Client: The target is the tyrosine specific protein phosphatases domain-containing protein from Microvenator marinus.

Target sequence: MTMLNHYMIWPGLIAGEYPGSPNESEVHPKLAFLSQLGVTLYVDLTEPGELKPYTEFLNEFPQAKHRRFPIVDQSVPKDFKIVSDILHAINDEMSEGGTAYVHCWGGVGRTGLVAACWLCQLGQPAESALDTVQALYATTPKVRRIPNSPENEEQRDFVRQWAGLLLT

Starting minibinder: MFRRLEENFEFHLRILKRRFKRNPSFSREILEAWYAAALVFFKNYAKHNPDSSPEDRRRLRKLRKKFEKLFEELFEALKR

Structure prediction before any mutation:
Amino acid sequence: MTMLNHYMIWPGLIAGEYPGSPNESEVHPKLAFLSQLGVTLYVDLTEPGELKPYTEFLNEFPQAKHRRFPIVDQSVPKDFKIVSDILHAINDEMSEGGTAYVHCWGGVGRTGLVAACWLCQLGQPAESALDTVQALYATTPKVRRIPNSPENEEQRDFVRQWAGLLLT
Amino acid sequence: MFRRLEENFEFHLRILKRRFKRNPSFSREILEAWYAAALVFFKNYAKHNPDSSPEDRRRLRKLRKKFEKLFEELFEALKR
Repeated sequence: MTMLNHYMIWPGLIAGEYPGSPNESEVHPKLAFLSQLGVTLYVDLTEPGELKPYTEFLNEFPQAKHRRFPIVDQSVPKDFKIVSDILHAINDEMSEGGTAYVHCWGGVGRTGLVAACWLCQLGQPAESALDTVQALYATTPKVRRIPNSPENEEQRDFVRQWAGLLLT
Repeated sequence: MFRRLEENFEFHLRILKRRFKRNPSFSREILEAWYAAALVFFKNYAKHNPDSSPEDRRRLRKLRKKFEKLFEELFEALKR
């Protein structure tokens, strides 16, 4: 068992599950693990109040920053502006030499959507980006319980729409 | 279309060079995982762009070679 279900999308960009816990004794080891991977920006896709906050523990990790971009669980962003803002935050962090960790609760649906959108922005067609996310996600143990990332067709269709906008 | 890809890759190659200088204590395991993830990108890009022009395919191969050369340099730096 790994400390956290996670996978690397691209140098400086990591995707995974929520790094907090109802059991506070589990939070610091998870954040320490991500810090050792070089994480300096937590891109939090959960809605406020969805999960117990881990952000108070980030005071012990002075290089770490937290930014929330809520997406409703099992759903898609309200508009494409939210995706642009997320990817801008990721790219800014990478340009500063940092590493972004994108997460939701499970690290599968909303996280896979964002990961695929980032790959589209780098230049992949939508189906290539979706296949890339799936291939990387499939290296993790969670694929045995939740076989696909993104989790549902609405999320995959959102990625296709995003990719189409990049071509205009 | 391919101009945007070239620009984005050159930008990210510069980011990787800067990251190494700023945080020179990368573990080999982390670099290997980053490299492996990026190879999936190149593989799937090629798979899903069968109608790309010969020139675009050549440019993609050059970008991949630049990426691979950077990582060779990073792996060599870790030996010392």

Consultant: Every structure and binding effect here is a computed prediction, not a measurement.

Client: Binder F9, in the first helix, rests against target W10. Does F9L give a stronger binder, a weaker one, or no change?

Consultant: A stronger one, as predicted, so it becomes the current lead. L9 touches both target W10 and L122, and binder H12 gains a hydrogen bond to W10. Leucine probably fits this hydrophobic patch better than a rigid ring.

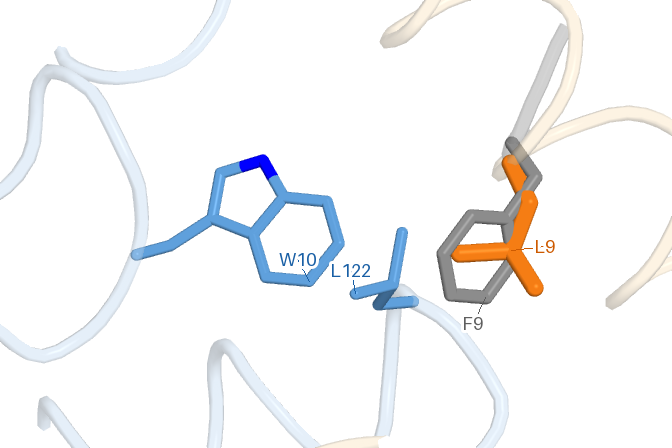
F9L beside target W10 and L122, with the old side chain gray, the new one orange and target residues blue. In every panel, a dashed line is a polar contact in that particular model; the text follows the consensus of the predictions, so the two can differ.

Client: In the second helix, A37 touches target M8 and W10, while F41 contacts W10, L119, L122 and Q124. Do A37F and F41L make the binder less effective?

Consultant: Yes, far less in the prediction. F37 reaches target I9, L119, T132 and L136, but L41 loses L119, L122 and the backbone hydrogen bond to Q124. Crowding at 37, underfilling at 41, or both could be responsible.

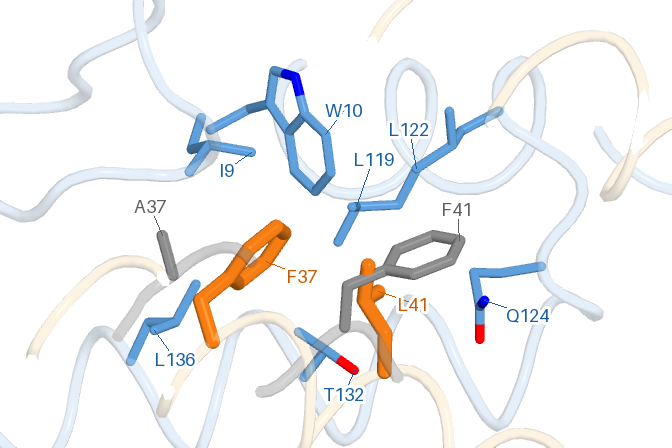
A37F and F41L with target I9, W10, L119, L122, Q124, T132 and L136.

Client: L9 sits against target W10 and L122, and R19 hydrogen-bonds to T99 and the backbone of G97 and G98. Is L9F with R19Q an upgrade?

Consultant: No, it's a large predicted downgrade. F9 gives up target L122, undoing the earlier substitution. Q19 trades arginine's hydrogen bonds for one to the target's P11 backbone, probably lacking the reach and donors to serve that loop.

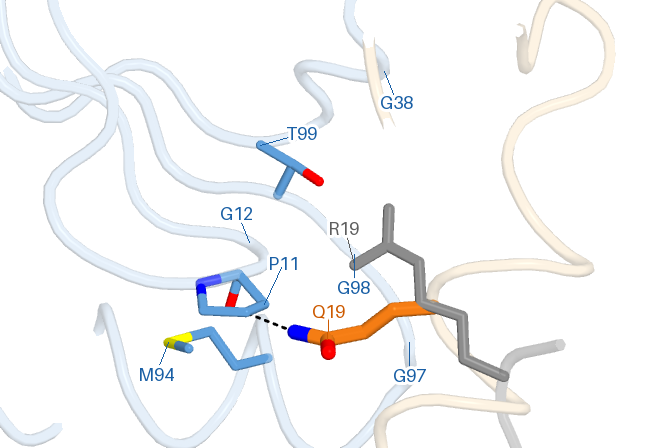
R19Q with target P11, G97, G98 and T99.

Client: H12 hydrogen-bonds to target W10 and touches M94 and W118; W34 lies against M8 and P11. Would a candidate with H12Q and W34M bind better or worse?

Consultant: Better, by prediction, and both are carried forward. Q12 keeps the hydrogen bond and exchanges target M94 for L122, while M34 retains tryptophan's partners. Flexible side chains may settle more easily here, though neither can be credited alone.

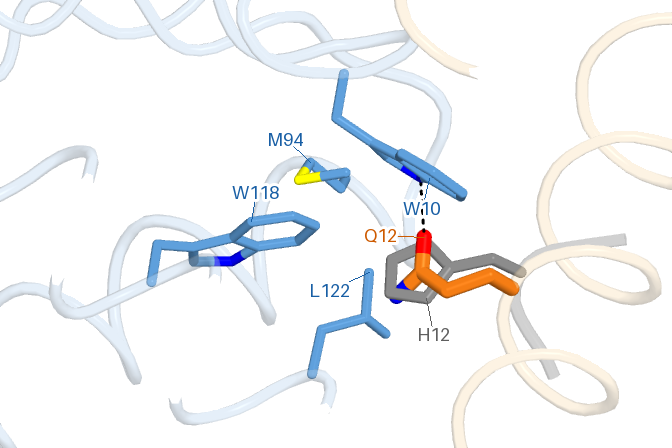
H12Q with target W10, M94, W118 and L122.

Client: I15 touches target S95, A37 meets M8 and W10, and A38 grazes W10. With I15Q, A37L and A38S, is binding stronger, weaker or unchanged?

Consultant: Much weaker, in the model. Q15 only brushes target S95, and S38 has no stable partner. L37 adds I9 and L136, but binder I30, A33 and V40 lose contacts, suggesting that bulk at 37 displaces the helix.

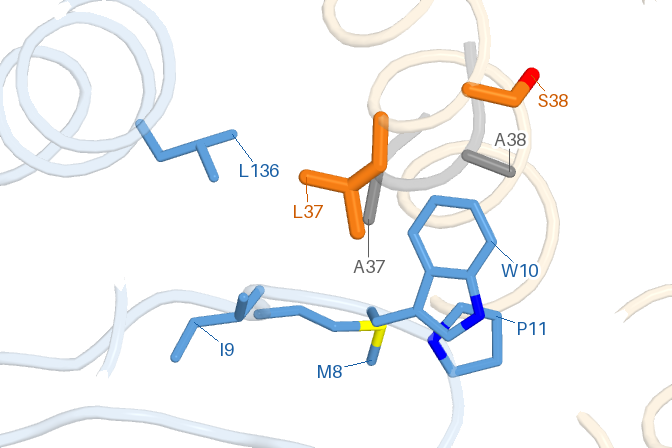
A37L and A38S with target M8, I9, W10, P11 and L136.

Client: Binder L5 contacts target G123, and binder I30 contacts target L37. Do L5P and I30V reduce effectiveness?

Consultant: Yes, predicted binding falls. Both keep their partners, but binder N8 loses its hydrogen bond to the target's L122 backbone. Proline may distort the start of the helix, although valine could also contribute.

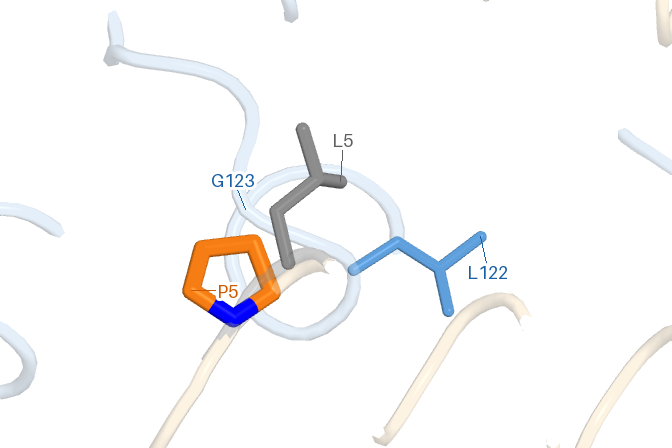
L5P with target L122 and G123.

Client: A38 grazes target W10, V40 touches L136, and N44 hydrogen-bonds to T132 and, through the backbone, S128. Are A38V, V40T and N44L an upgrade?

Consultant: Yes, a predicted upgrade, and this candidate is now the current lead. V38 nestles against target W10 and P11, and T40 keeps L136. L44 retains the backbone bond and lies against D131 and T132. Added nonpolar packing plausibly outweighs the lost hydrogen bond, but the individual contributions are unresolved.

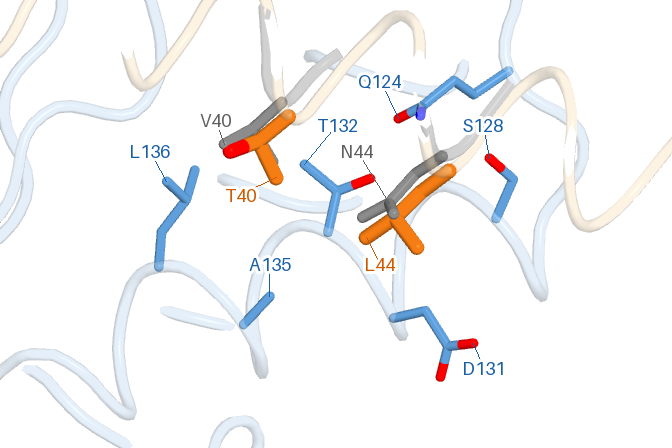
N44L and V40T with target S128, D131, T132 and L136.

Client: D56, in the third helix, has no lasting target contact. Would D56N bind better or worse?

Consultant: Neither; the prediction is about the same, so the current lead stays. N56 is also away from the target, where removing a charge seems unimportant.

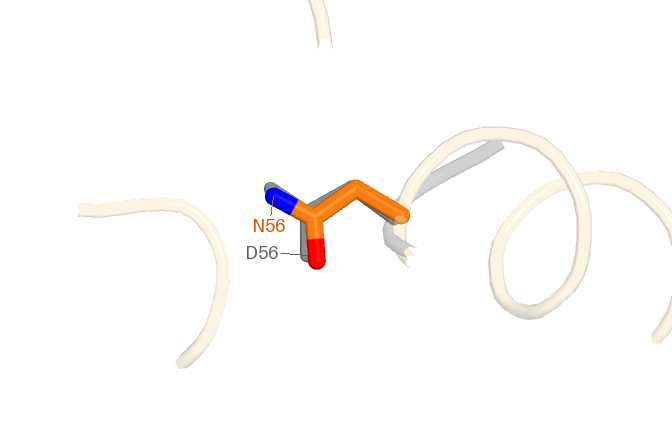
D56N, with no target residue close enough to draw.

Client: R4 skims target L166, while R28 and A36 have no stable partners. Where do R4K, R28E and A36L fall: stronger, weaker or no change?

Consultant: No real predicted change. K4 and E28 make no lasting contact. L36 reaches target L136, but binder K47 loses its salt bridge to D131, so gain and loss may cancel.

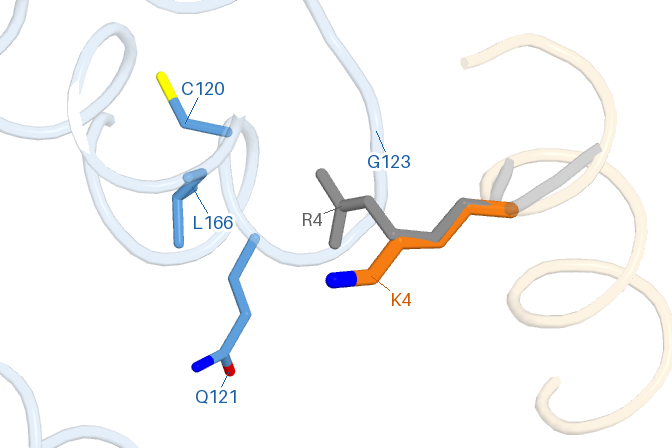
R4K with target C120, Q121, G123 and L166.

Client: L74 makes no lasting target contact. Does L74M leave the binder less effective?

Consultant: No, it is expected to be about equally effective. M74 also stays off the interface. Binder R19 loses its hydrogen bond to target T99, apparently at little cost.

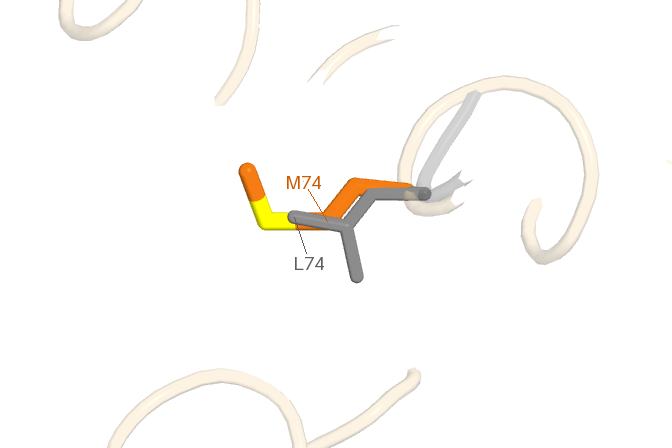
L74M, with no target residue near enough to show.

Client: R64 also lacks a stable target partner. Is R64K an upgrade?

Consultant: No, it's a sideways move in the model. Lysine preserves the charge and likewise stays clear of the target.

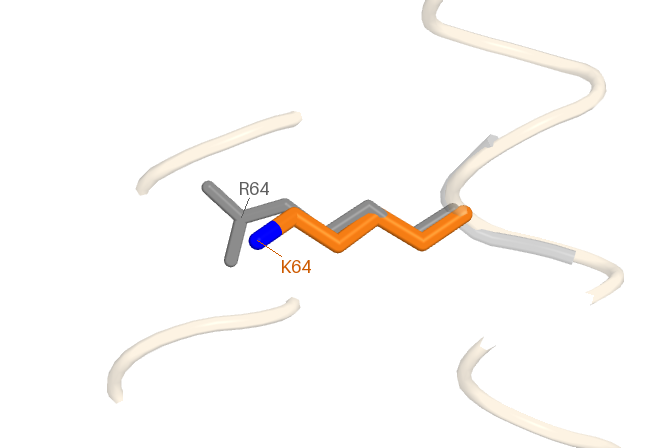
R64K, with no target residue in drawing range.

Client: N8 hydrogen-bonds to the backbone of target Q121 and L122; Q12 hydrogen-bonds to W10 and touches L122. Would N8L with Q12I bind better or worse?

Consultant: Far worse, by prediction. L8 still touches target L122 and I12 touches W10, but their hydrogen bonds vanish, and binder L5, F41 and K47 lose contacts too. These polar side chains probably position the first helix in a way hydrocarbons cannot.

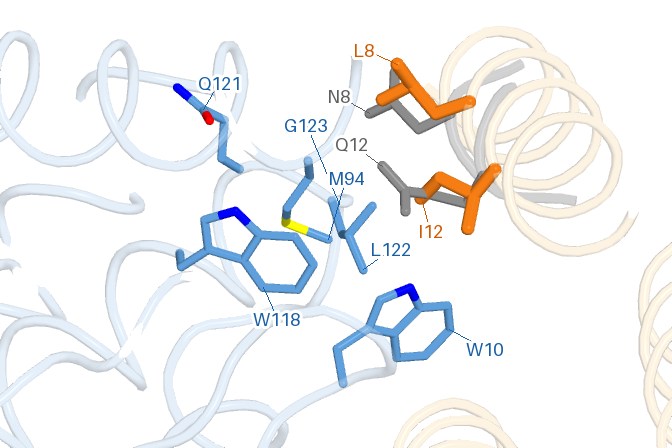
Q12I and N8L with target W10, Q121 and L122.

Client: F11 has no stable partner, and loop residue N49 grazes target P125. Do F11Y and N49T strengthen binding, weaken it or leave it unchanged?

Consultant: Predicted binding is essentially unchanged. Y11 brushes target S95 and T49 settles against P125, contacts that are probably too peripheral to matter.

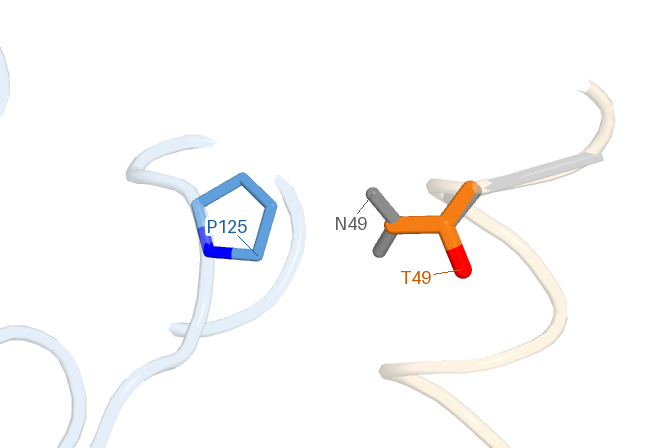
N49T with target P125.

Client: R4 skims target L166, and K65 has no lasting contact. Do R4K and K65R make the binder less effective?

Consultant: No, it is about equally effective as modelled. K4 skims target L166, R65 finds no partner, and both charges are preserved.

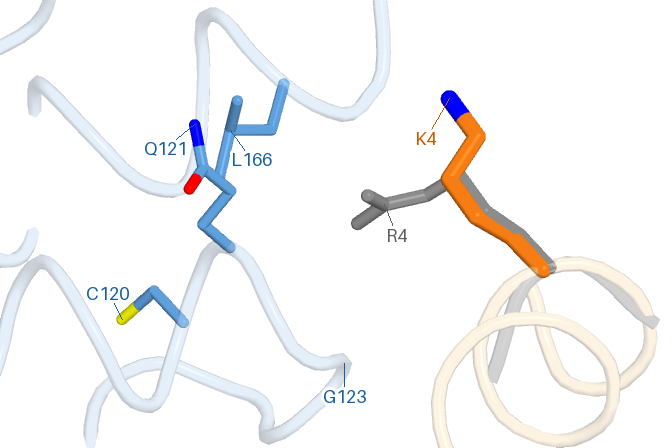
R4K near target Q121, G123 and L166.

Client: A36 lacks a partner, and N49 grazes target P125. Is pairing A36L with N49T an upgrade?

Consultant: No, the prediction is a sideways move. L36 meets target L136, T49 meets P125, and binder T40 gains T132. Extra contact at the rim seems to add little.

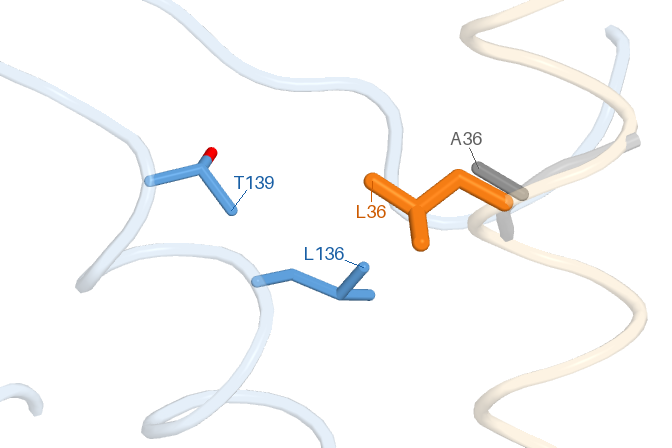
A36L with target L136 and T139.

Client: I15 rests on target S95. Would I15L bind better or worse?

Consultant: Neither; expected binding is about the same. L15 keeps that contact, so either shape appears to fit.

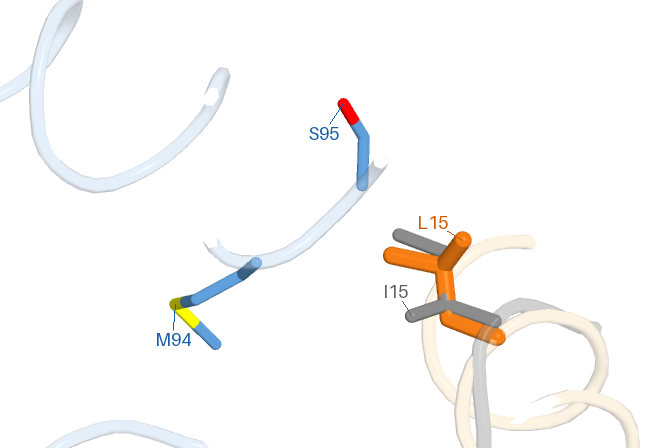
I15L with target M94 and S95.

Client: L9 contacts target W10 and L122, and R22 hydrogen-bonds to the E96 backbone. Are L9K and R22Q together stronger, weaker or no change?

Consultant: Much weaker, in the prediction. K9 loses both partners, and Q22 only brushes target E96 and G97. A charge likely suits the hydrophobic patch poorly, though the lost hydrogen bond may share the blame.

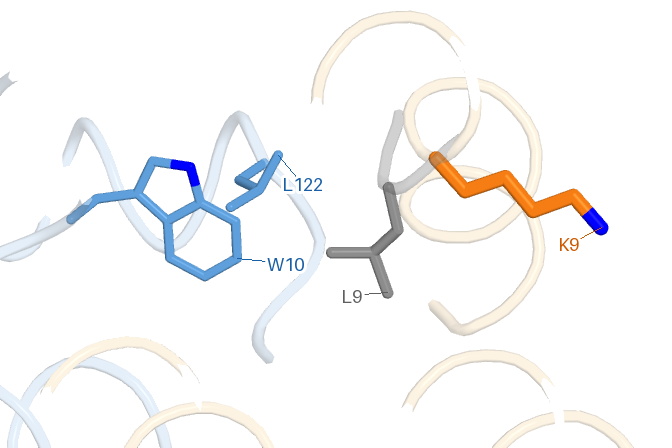
L9K with target W10 and L122.

Client: Which design comes out best overall?

Consultant: The current lead, carrying F9L, H12Q, W34M, A38V, V40T and N44L. It is predicted to bind far better than the start, with a confidently modelled interface.

Final sequence: MFRRLEENLEFQLRILKRRFKRNPSFSREILEAMYAAVLTFFKLYAKHNPDSSPEDRRRLRKLRKKFEKLFEELFEALKR

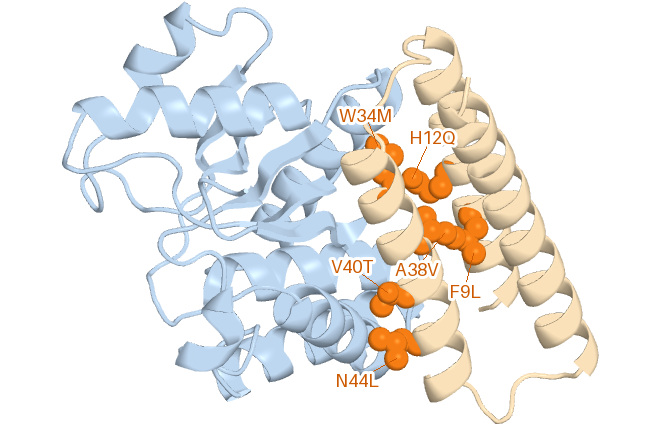
The final complex, with the target pale blue, the binder pale orange and side chains that differ from the start as orange spheres.

Client: What does this target want from a binder?

Consultant: The predictions favor hydrophobic packing around target M8, W10, P11 and L122, supplied by binder L9, M34, V38 and F41, with a small residue at 37. They favor hydrogen-bonding side chains at binder 8 and 12, and arginines at 19 and 22 facing the target stretch from E96 to T99. Along the second helix, binder T40 meets target L136, while L44, K47 and H48 gather around target D131.

Most of these preferences come from grouped substitutions, so they remain inferences. The predictions argue against lysine at binder 9, proline at 5, bulk at 37 or a smaller residue at 41, and against replacing the hydrogen bonders at 8, 12, 19 and 22 with side chains that cannot reach or bond. The rim substitutions at 36 and 49, and those tried in the third helix, make little predicted difference.